Q: The target is an HPr family phosphocarrier protein from Gammaproteobacteria: MQEASVTIINKLGLHARAAGKLVETTSQFSCDITIEKEGRNVDGKSIMAMMMLAAGKGTEILVKTNGEDEEAAITAILALINNRFDEDE

The starting binder is a 90-residue minibinder: SKALEKLLSLPFDEETKELLKAMGEDLEEDDVEDIKILYREAMKSPEDRKQIRRVIAIFYLQRIGPLESPVGKLIKKEFPDVVELVEKNQ

The two are predicted to dock like this:
């Protein structure tokens, strides 16, 4: 199992389009993926569940991956988040 | 608005259409694509269909309007937990 804390840095935060890009990434992996914010855990492969976090810019989240490809998954997820979900700002 | 007209062409239930109509003038073309994403994801399961109205409310507060707007006040009455959640992320 892998865990990493990361801060959302893009202007619009974990909004619909960003959540969509995140699921494009997480769906490539077979491991279980969970996003936690302030004690609330949601399925990292569900756009709807991630929208429910209402995670804006500056929000700290915990990424958890558990399975055979857990290391590759968490590396890809952190790269996407740290690249502002491929958004210009 | 043209954005509202496009969204009302989707087969949302009446309660969700009323929320979108309330947003009417605040909706822009970019909002149409994002709400379509939410619609398509919600239709994948009955559980997510139940949440579409709440998720659209979160979208509005994060992306479009202030809590003090008429739409923001409507959301506060129906989803006070959503307002509290968004305020924590300010």
């Amino acid at each position: 199992m892998q865990e990493a804390s990361v801060t959302i840095i893009n202007k619009l935060g974990l909004h619909a389009r960003a959540a969509g890009k995140l699921v494009e990434t997480t769906s490539q992996f077979s491991c279980d993926i969970t996003i936690e914010k302030e004690g609330r855990n949601v399925d990292g492969k569900s756009i709807m569940a991630m929208m429910m976090l209402a995670a804006g810019k500056g929000t700290e989240i915990l990424v958890k991956t558990n399975g055979e490809d857990e290391e590759a998954a968490i590396t890809a997820i952190l790269a996407l988040i740290n690249n502002r979900f491929d958004e210009d700002e | 608005s043209k954005a509202l007209e496009k969204l009302l062409s989707l087969p949302f239930d009446e309660e969700t259409k009323e929320l979108l109509k309330a947003m009417g003038e605040d909706l822009e073309e970019d909002d149409v694509e994002d709400i379509k994403i939410l619609y398509r994801e919600a239709m994948k399961s009955p559980e997510d269909r139940k949440q579409i109205r709440r998720v659209i409310a979160i979208f509005y507060l994060q992306r479009i309007g202030p809590l003090e707007s008429p739409v923001g006040k409507l959301i506060k009455k129906e989803f006070p937990d959503v307002v509290e959640l968004v305020e924590k992320n300010q």

Where do they meet?

A: On a mostly helical target surface, where A16, I47, M48, M51, M52 and A54 form a nonpolar patch beside charged R17. The binder covers it mainly with helices 3 and 4. All structures and binding effects here are computed, not measured.

Q: The first step is S45N+Q62M. Binder S45, in a loop, makes no lasting contact, while Q62 in helix 4 touches target A54. Does this leave binding unchanged?

A: No, predicted binding goes up, and this becomes the working design. M62 still touches A54, N45 stays free, and binder Q51 gains target M52. Methionine may suit the nonpolar patch better, though neither substitution is tested alone.

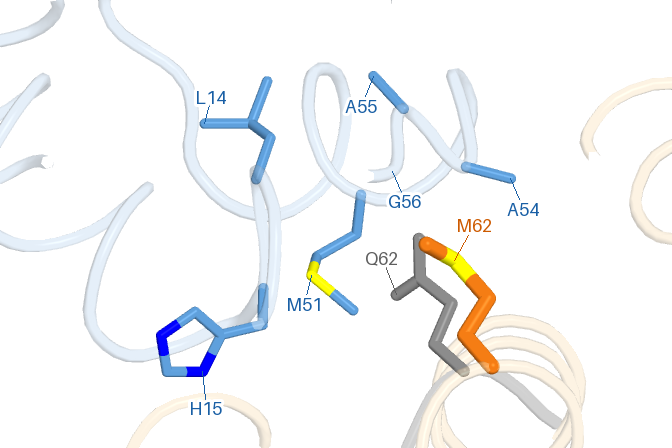
Q62M near target M51, A54 and A55, with the old side chain gray, the new one orange and target residues blue. In every panel, a dashed line is a polar contact in that particular model; a bond that most other predictions lack is treated as absent in the text.

Q: Binder V55 in helix 4 rests against target M48, M51 and M52. What does V55I do to the complex?

A: It weakens it in the prediction. I55 keeps the same partners, and binder M62 gains target A55. The contacts don't explain the loss, though the extra carbon may crowd the methionines.

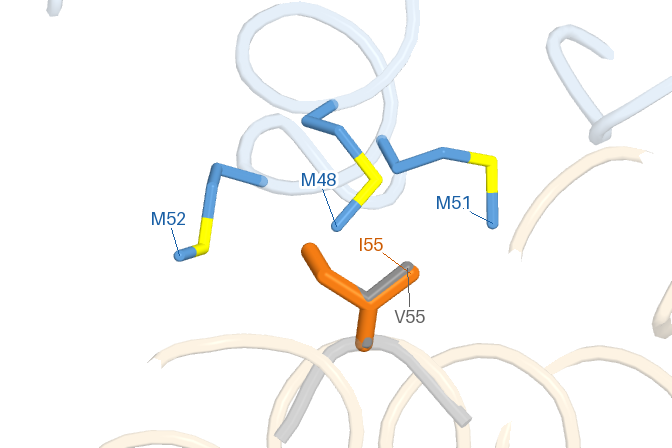
V55I beside target M48, M51 and M52.

Q: Binder I37 in helix 3 touches target A16 and R17, and I58 in helix 4 touches M52 and A54. Is I37Q+I58L stronger or weaker?

A: Much weaker, as modelled. The binder shifts: Q37 hydrogen-bonds to the target's G20 backbone, L58 meets M51 and M52, and binder E41 and A42 lose target M48. The new bond probably cannot repay the lost nonpolar contact.

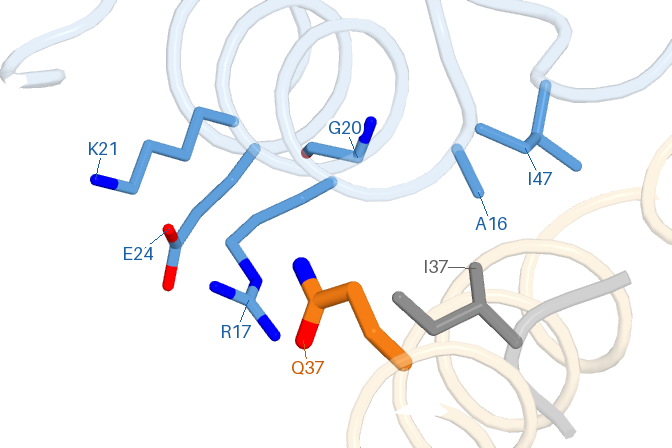
I37Q near target A16, R17 and G20.

Q: If the binder carried only I58L, changing that neighbor of target M52 and A54, would binding get stronger?

A: No, it is predicted to weaken, though less severely. L58 trades A54 for M51, and binder E41 and A42 again lose target M48. Leucine seems to fit this arrangement poorly, and I37Q apparently adds its own cost in the pair.

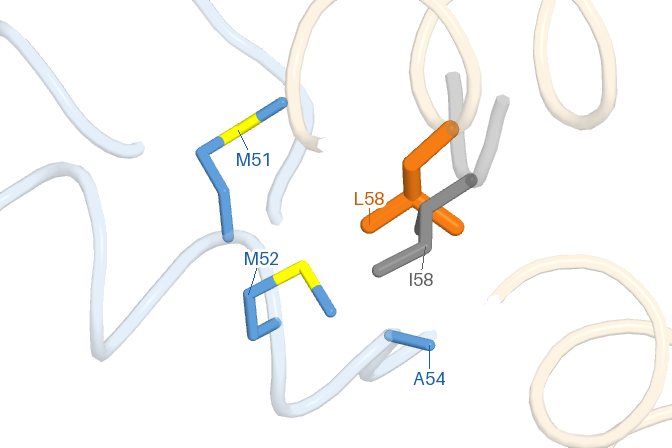
I58L beside target M51, M52 and A54.

Q: Binder E41 in helix 3 lies against target I47 and M48, with I37 and I58 placed as before. Is I37K+E41D+I58V likely to strengthen binding?

A: No, the prediction is far weaker. K37 disengages, D41 keeps only I47, and V58 meets M51 and M52. Losing nonpolar surface from helix 3 may hurt, but the effects cannot be separated.

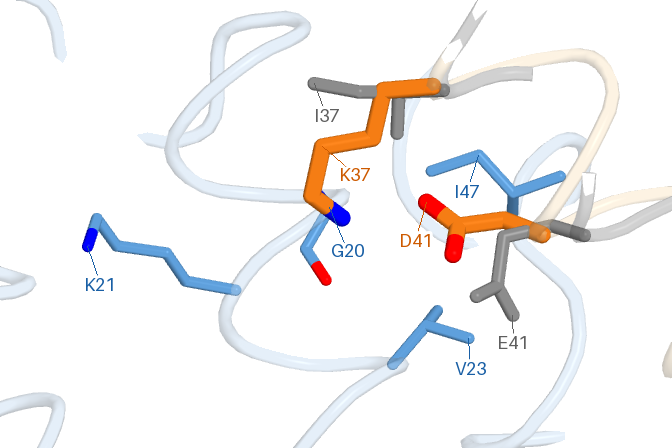
E41D and I37K near target G20, K21, V23 and I47, with the old binder overlaid on the new pose.

Q: Binder L38 in helix 3 touches target A16 and M51, E41 touches I47 and M48, and R54 in helix 4 touches M52. Would you call L38V+E41K+R54Q a stronger or weaker binder?

A: Far weaker, by prediction. The variant cannot be placed reliably, so its contacts are unknown. Shortening L38 could leave a hollow, but that is a guess.

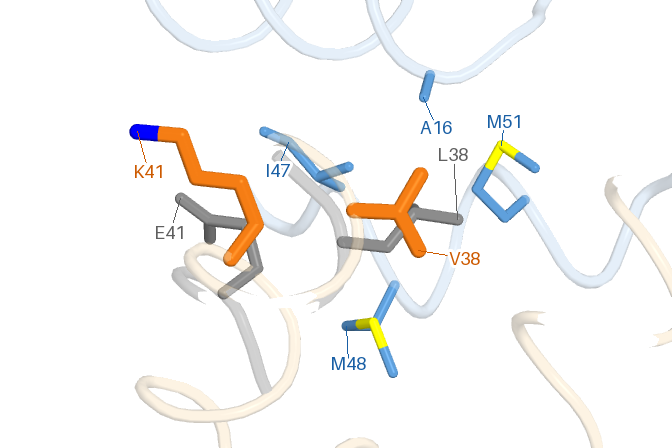
L38V and E41K near target A16, I47, M48 and M51, with the variant overlaid on the earlier pose.

Q: Binder L10, in a loop, and K36, in helix 3, have no regular target partners. Does L10E+K36I leave binding unchanged?

A: No, predicted binding goes down. Neither new residue engages the target, so contacts offer no explanation. The binder's own fold might be affected.

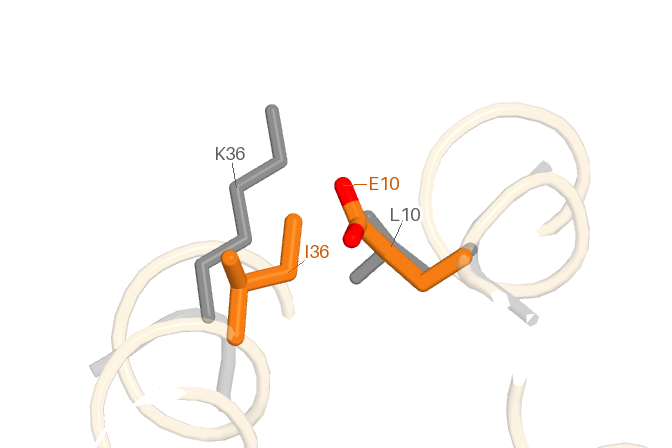
L10E and K36I, with no target residue close enough to draw.

Q: Binder E41 touches target I47 and M48, I58 touches M52 and A54, and L85 in helix 6 touches A54. What does E41V+I58L+L85F do to the complex?

A: It strengthens the modelled complex and becomes the working design. The pose shifts, putting V41 against target V23, E24 and I47, L58 against M48 and M51, and F85 across M52 and A54. Binder R40 forms a salt bridge with target E24. Since I58L alone is unfavorable, the gain probably comes from the other substitutions or the combined fit.

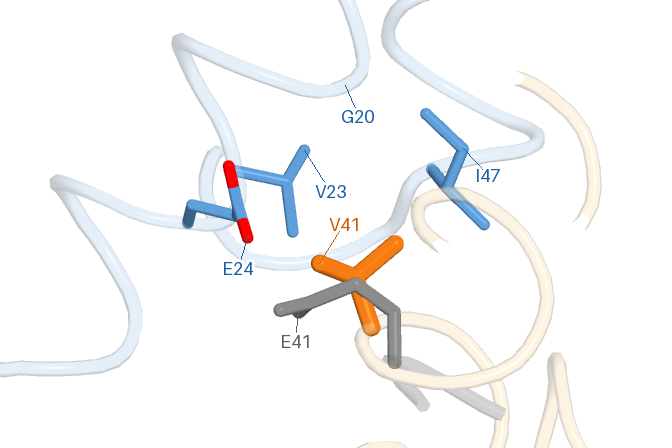
E41V near target V23, E24 and I47, with the old binder overlaid on the new pose.

Q: Binder R49 in helix 4 has no stable hold on the target. Is R49K stronger or weaker?

A: Neither; the predictions are about equal, so R49 stays. Lysine keeps the positive charge and likewise stays clear of the target.

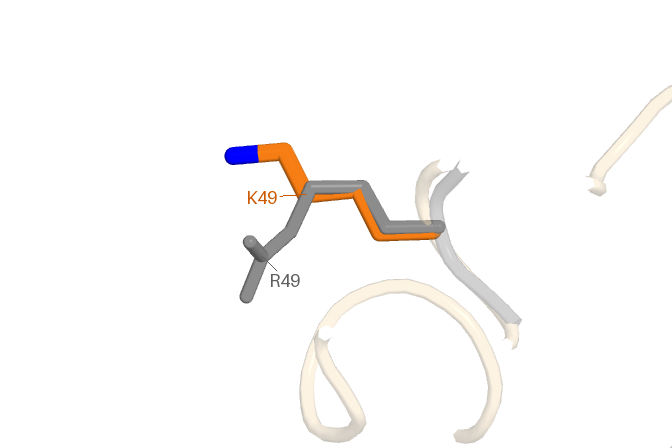
R49K, with no target residue near enough to show.

Q: Binder L58 now sits against target M48 and M51. With L58V, would binding get stronger?

A: No, it is expected to stay about the same, and leucine remains. V58 touches both and also M52. The flexible methionines may adjust to either side chain in this pose.

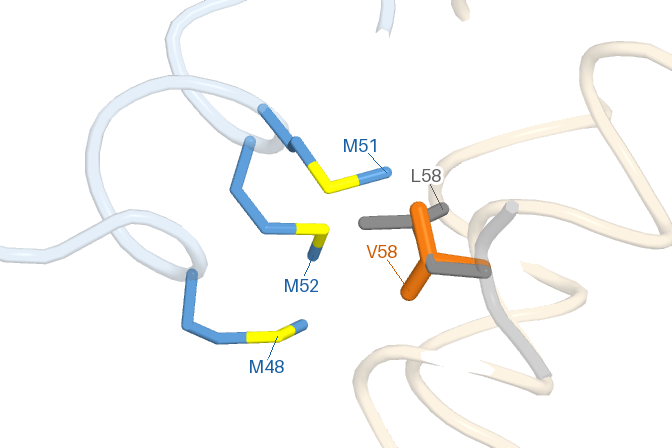
L58V beside target M48, M51 and M52.

Q: Binder V41 touches target V23, E24 and I47, while F85 spans M52 and A54. Is V41I+F85V likely to strengthen binding?

A: No, it probably weakens it, going by the prediction. I41 adds target G20, but binder I37 loses it, and V85 keeps only M52. Losing the broad ring is a plausible cause, though V41I could contribute.

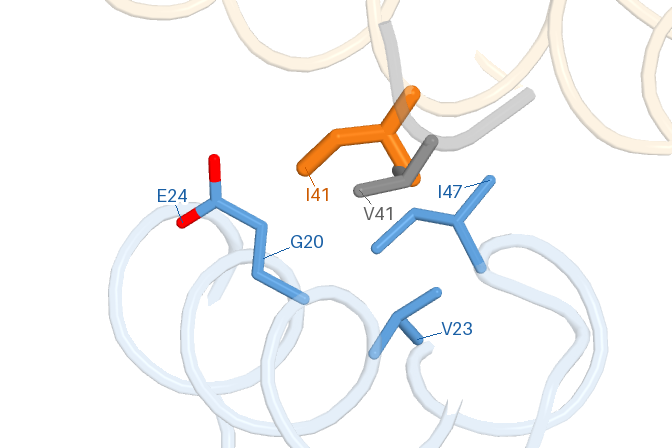
V41I near target G20, V23, E24 and I47.

Q: Binder I37 now lies against target G20 and E24. Would you call I37L a stronger or weaker binder?

A: Stronger, as computed, and it becomes the working design. L37 has the same partners, so any explanation is tentative. Branching farther from the backbone may fit the flat surface at G20 better, and leucine generally favors helices.

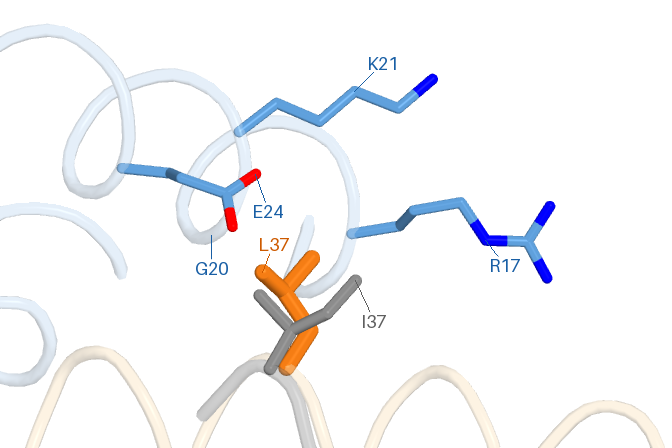
I37L beside target G20 and E24.

Q: Binder L37 touches target G20 and E24. In helix 4, D48 hydrogen-bonds to target S46 and the I47 backbone, while R63 is now free. Does L37Y+D48L+R63Q leave binding unchanged?

A: No, predicted binding falls sharply. Y37 hydrogen-bonds to target E24 and the G20 and K21 backbone, and Q63 to the A16 backbone. However, L48 cannot keep the aspartate's bonds, binder R40 loses its salt bridge, and binder E47 approaches the like-charged target D43. Those costs may outweigh the new bonds, with no single substitution clearly responsible.

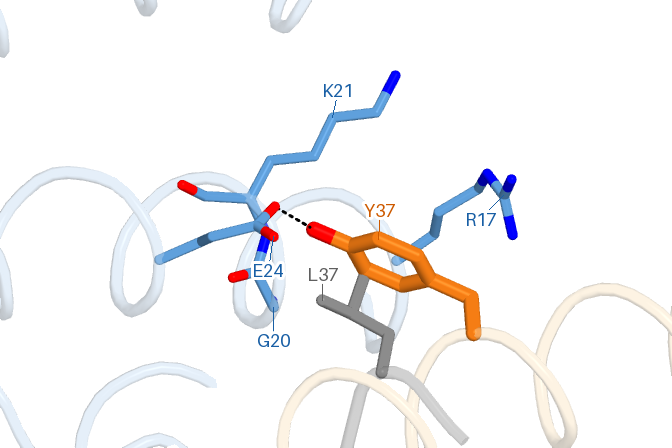
L37Y near target R17, G20, K21 and E24.

Q: Binder F85 still spans target M52 and A54. What does F85I do to the complex?

A: It weakens it in the model. Like valine earlier, I85 keeps M52 but misses A54, and binder Q51 loses target M48. This suggests the ring's reach matters.

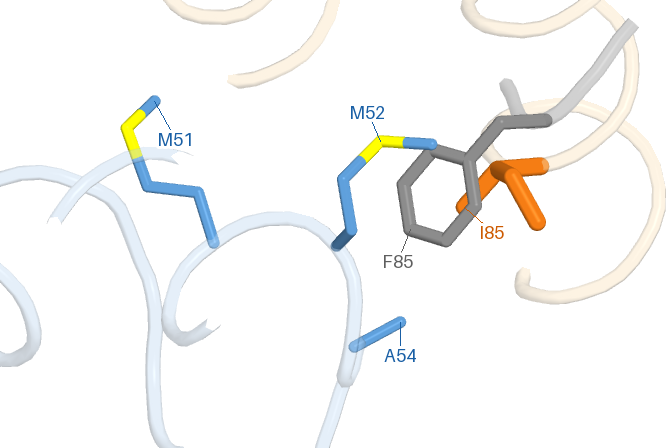
F85I near target M51, M52 and A54.

Q: Binder V82 in helix 6 only grazes target M48. Is V82I stronger or weaker?

A: Neither; predicted binding is comparable, so V82 stays. I82 makes fuller contact with M48, apparently too peripheral to matter.

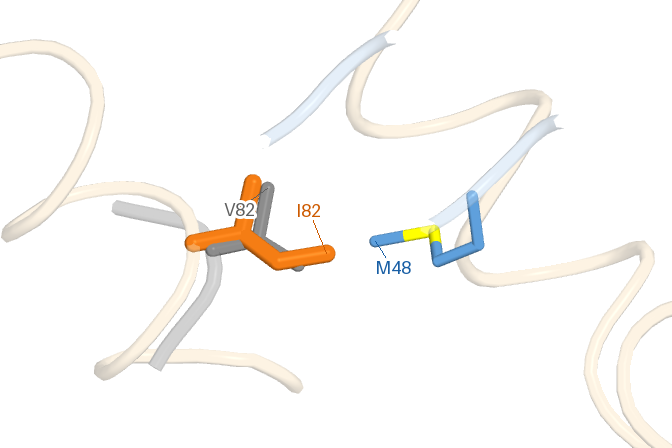
V82I beside target M48.

Q: Binder D30 in helix 3 just brushes target R17. With D30E, would binding get stronger?

A: No, computed binding stays about level, and D30 remains. The longer E30 forms a salt bridge with R17, which may add little because binder D34 already pairs with that arginine.

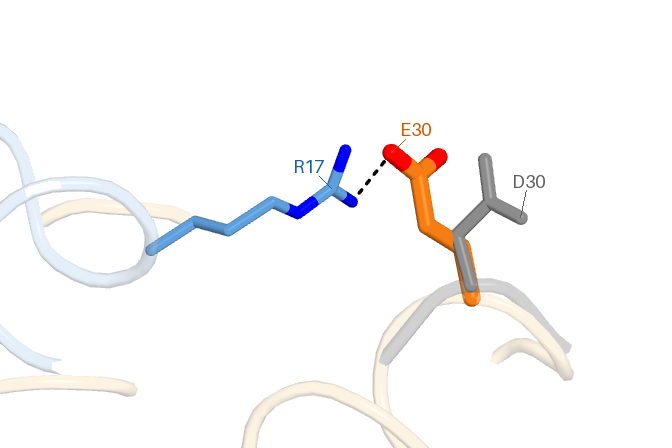
D30E beside target R17.

Q: Which design is best overall?

A: The one carrying I37L+E41V+S45N+I58L+Q62M+L85F, predicted to bind far better than the start, with a confidently modelled interface: SKALEKLLSLPFDEETKELLKAMGEDLEEDDVEDIKLLYRVAMKNPEDRKQIRRVIALFYLMRIGPLESPVGKLIKKEFPDVVEFVEKNQ

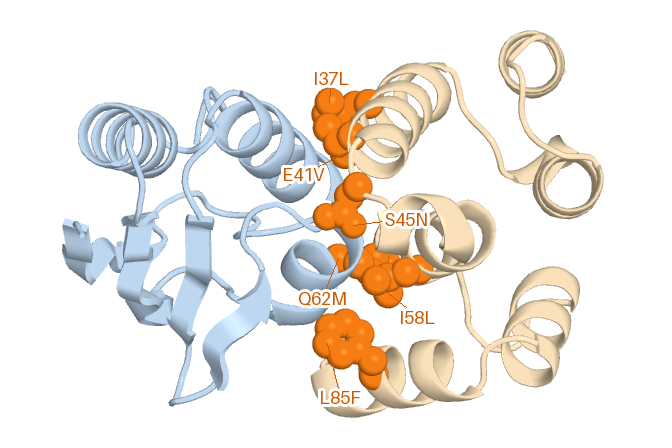
The final complex, target pale blue and binder pale orange, with side chains that differ from the start as orange spheres.

Q: What does this target want from a binder?

A: The predictions favor closely fitted nonpolar side chains. On helix 3, binder L37 covers target G20, L38 meets A16, I47 and M51, and V41 meets V23 and I47. Around the target methionines, they favor valine over isoleucine at binder 55, leucine or valine at 58 in the final pose, and phenylalanine at 85 reaching M52 and A54.

The favored design also has polar partners at the rim: binder D34 with target R17, R40 with E24, D48 with S46 and the I47 backbone, and N45 with the K45 backbone. Their individual worth is untested.

Avoid isoleucine or valine at binder 85. Be wary of polar or charged residues at 37 and of removing D48, although those changes appear only in combinations. An extra hydrogen bond or salt bridge does not by itself ensure better predicted binding.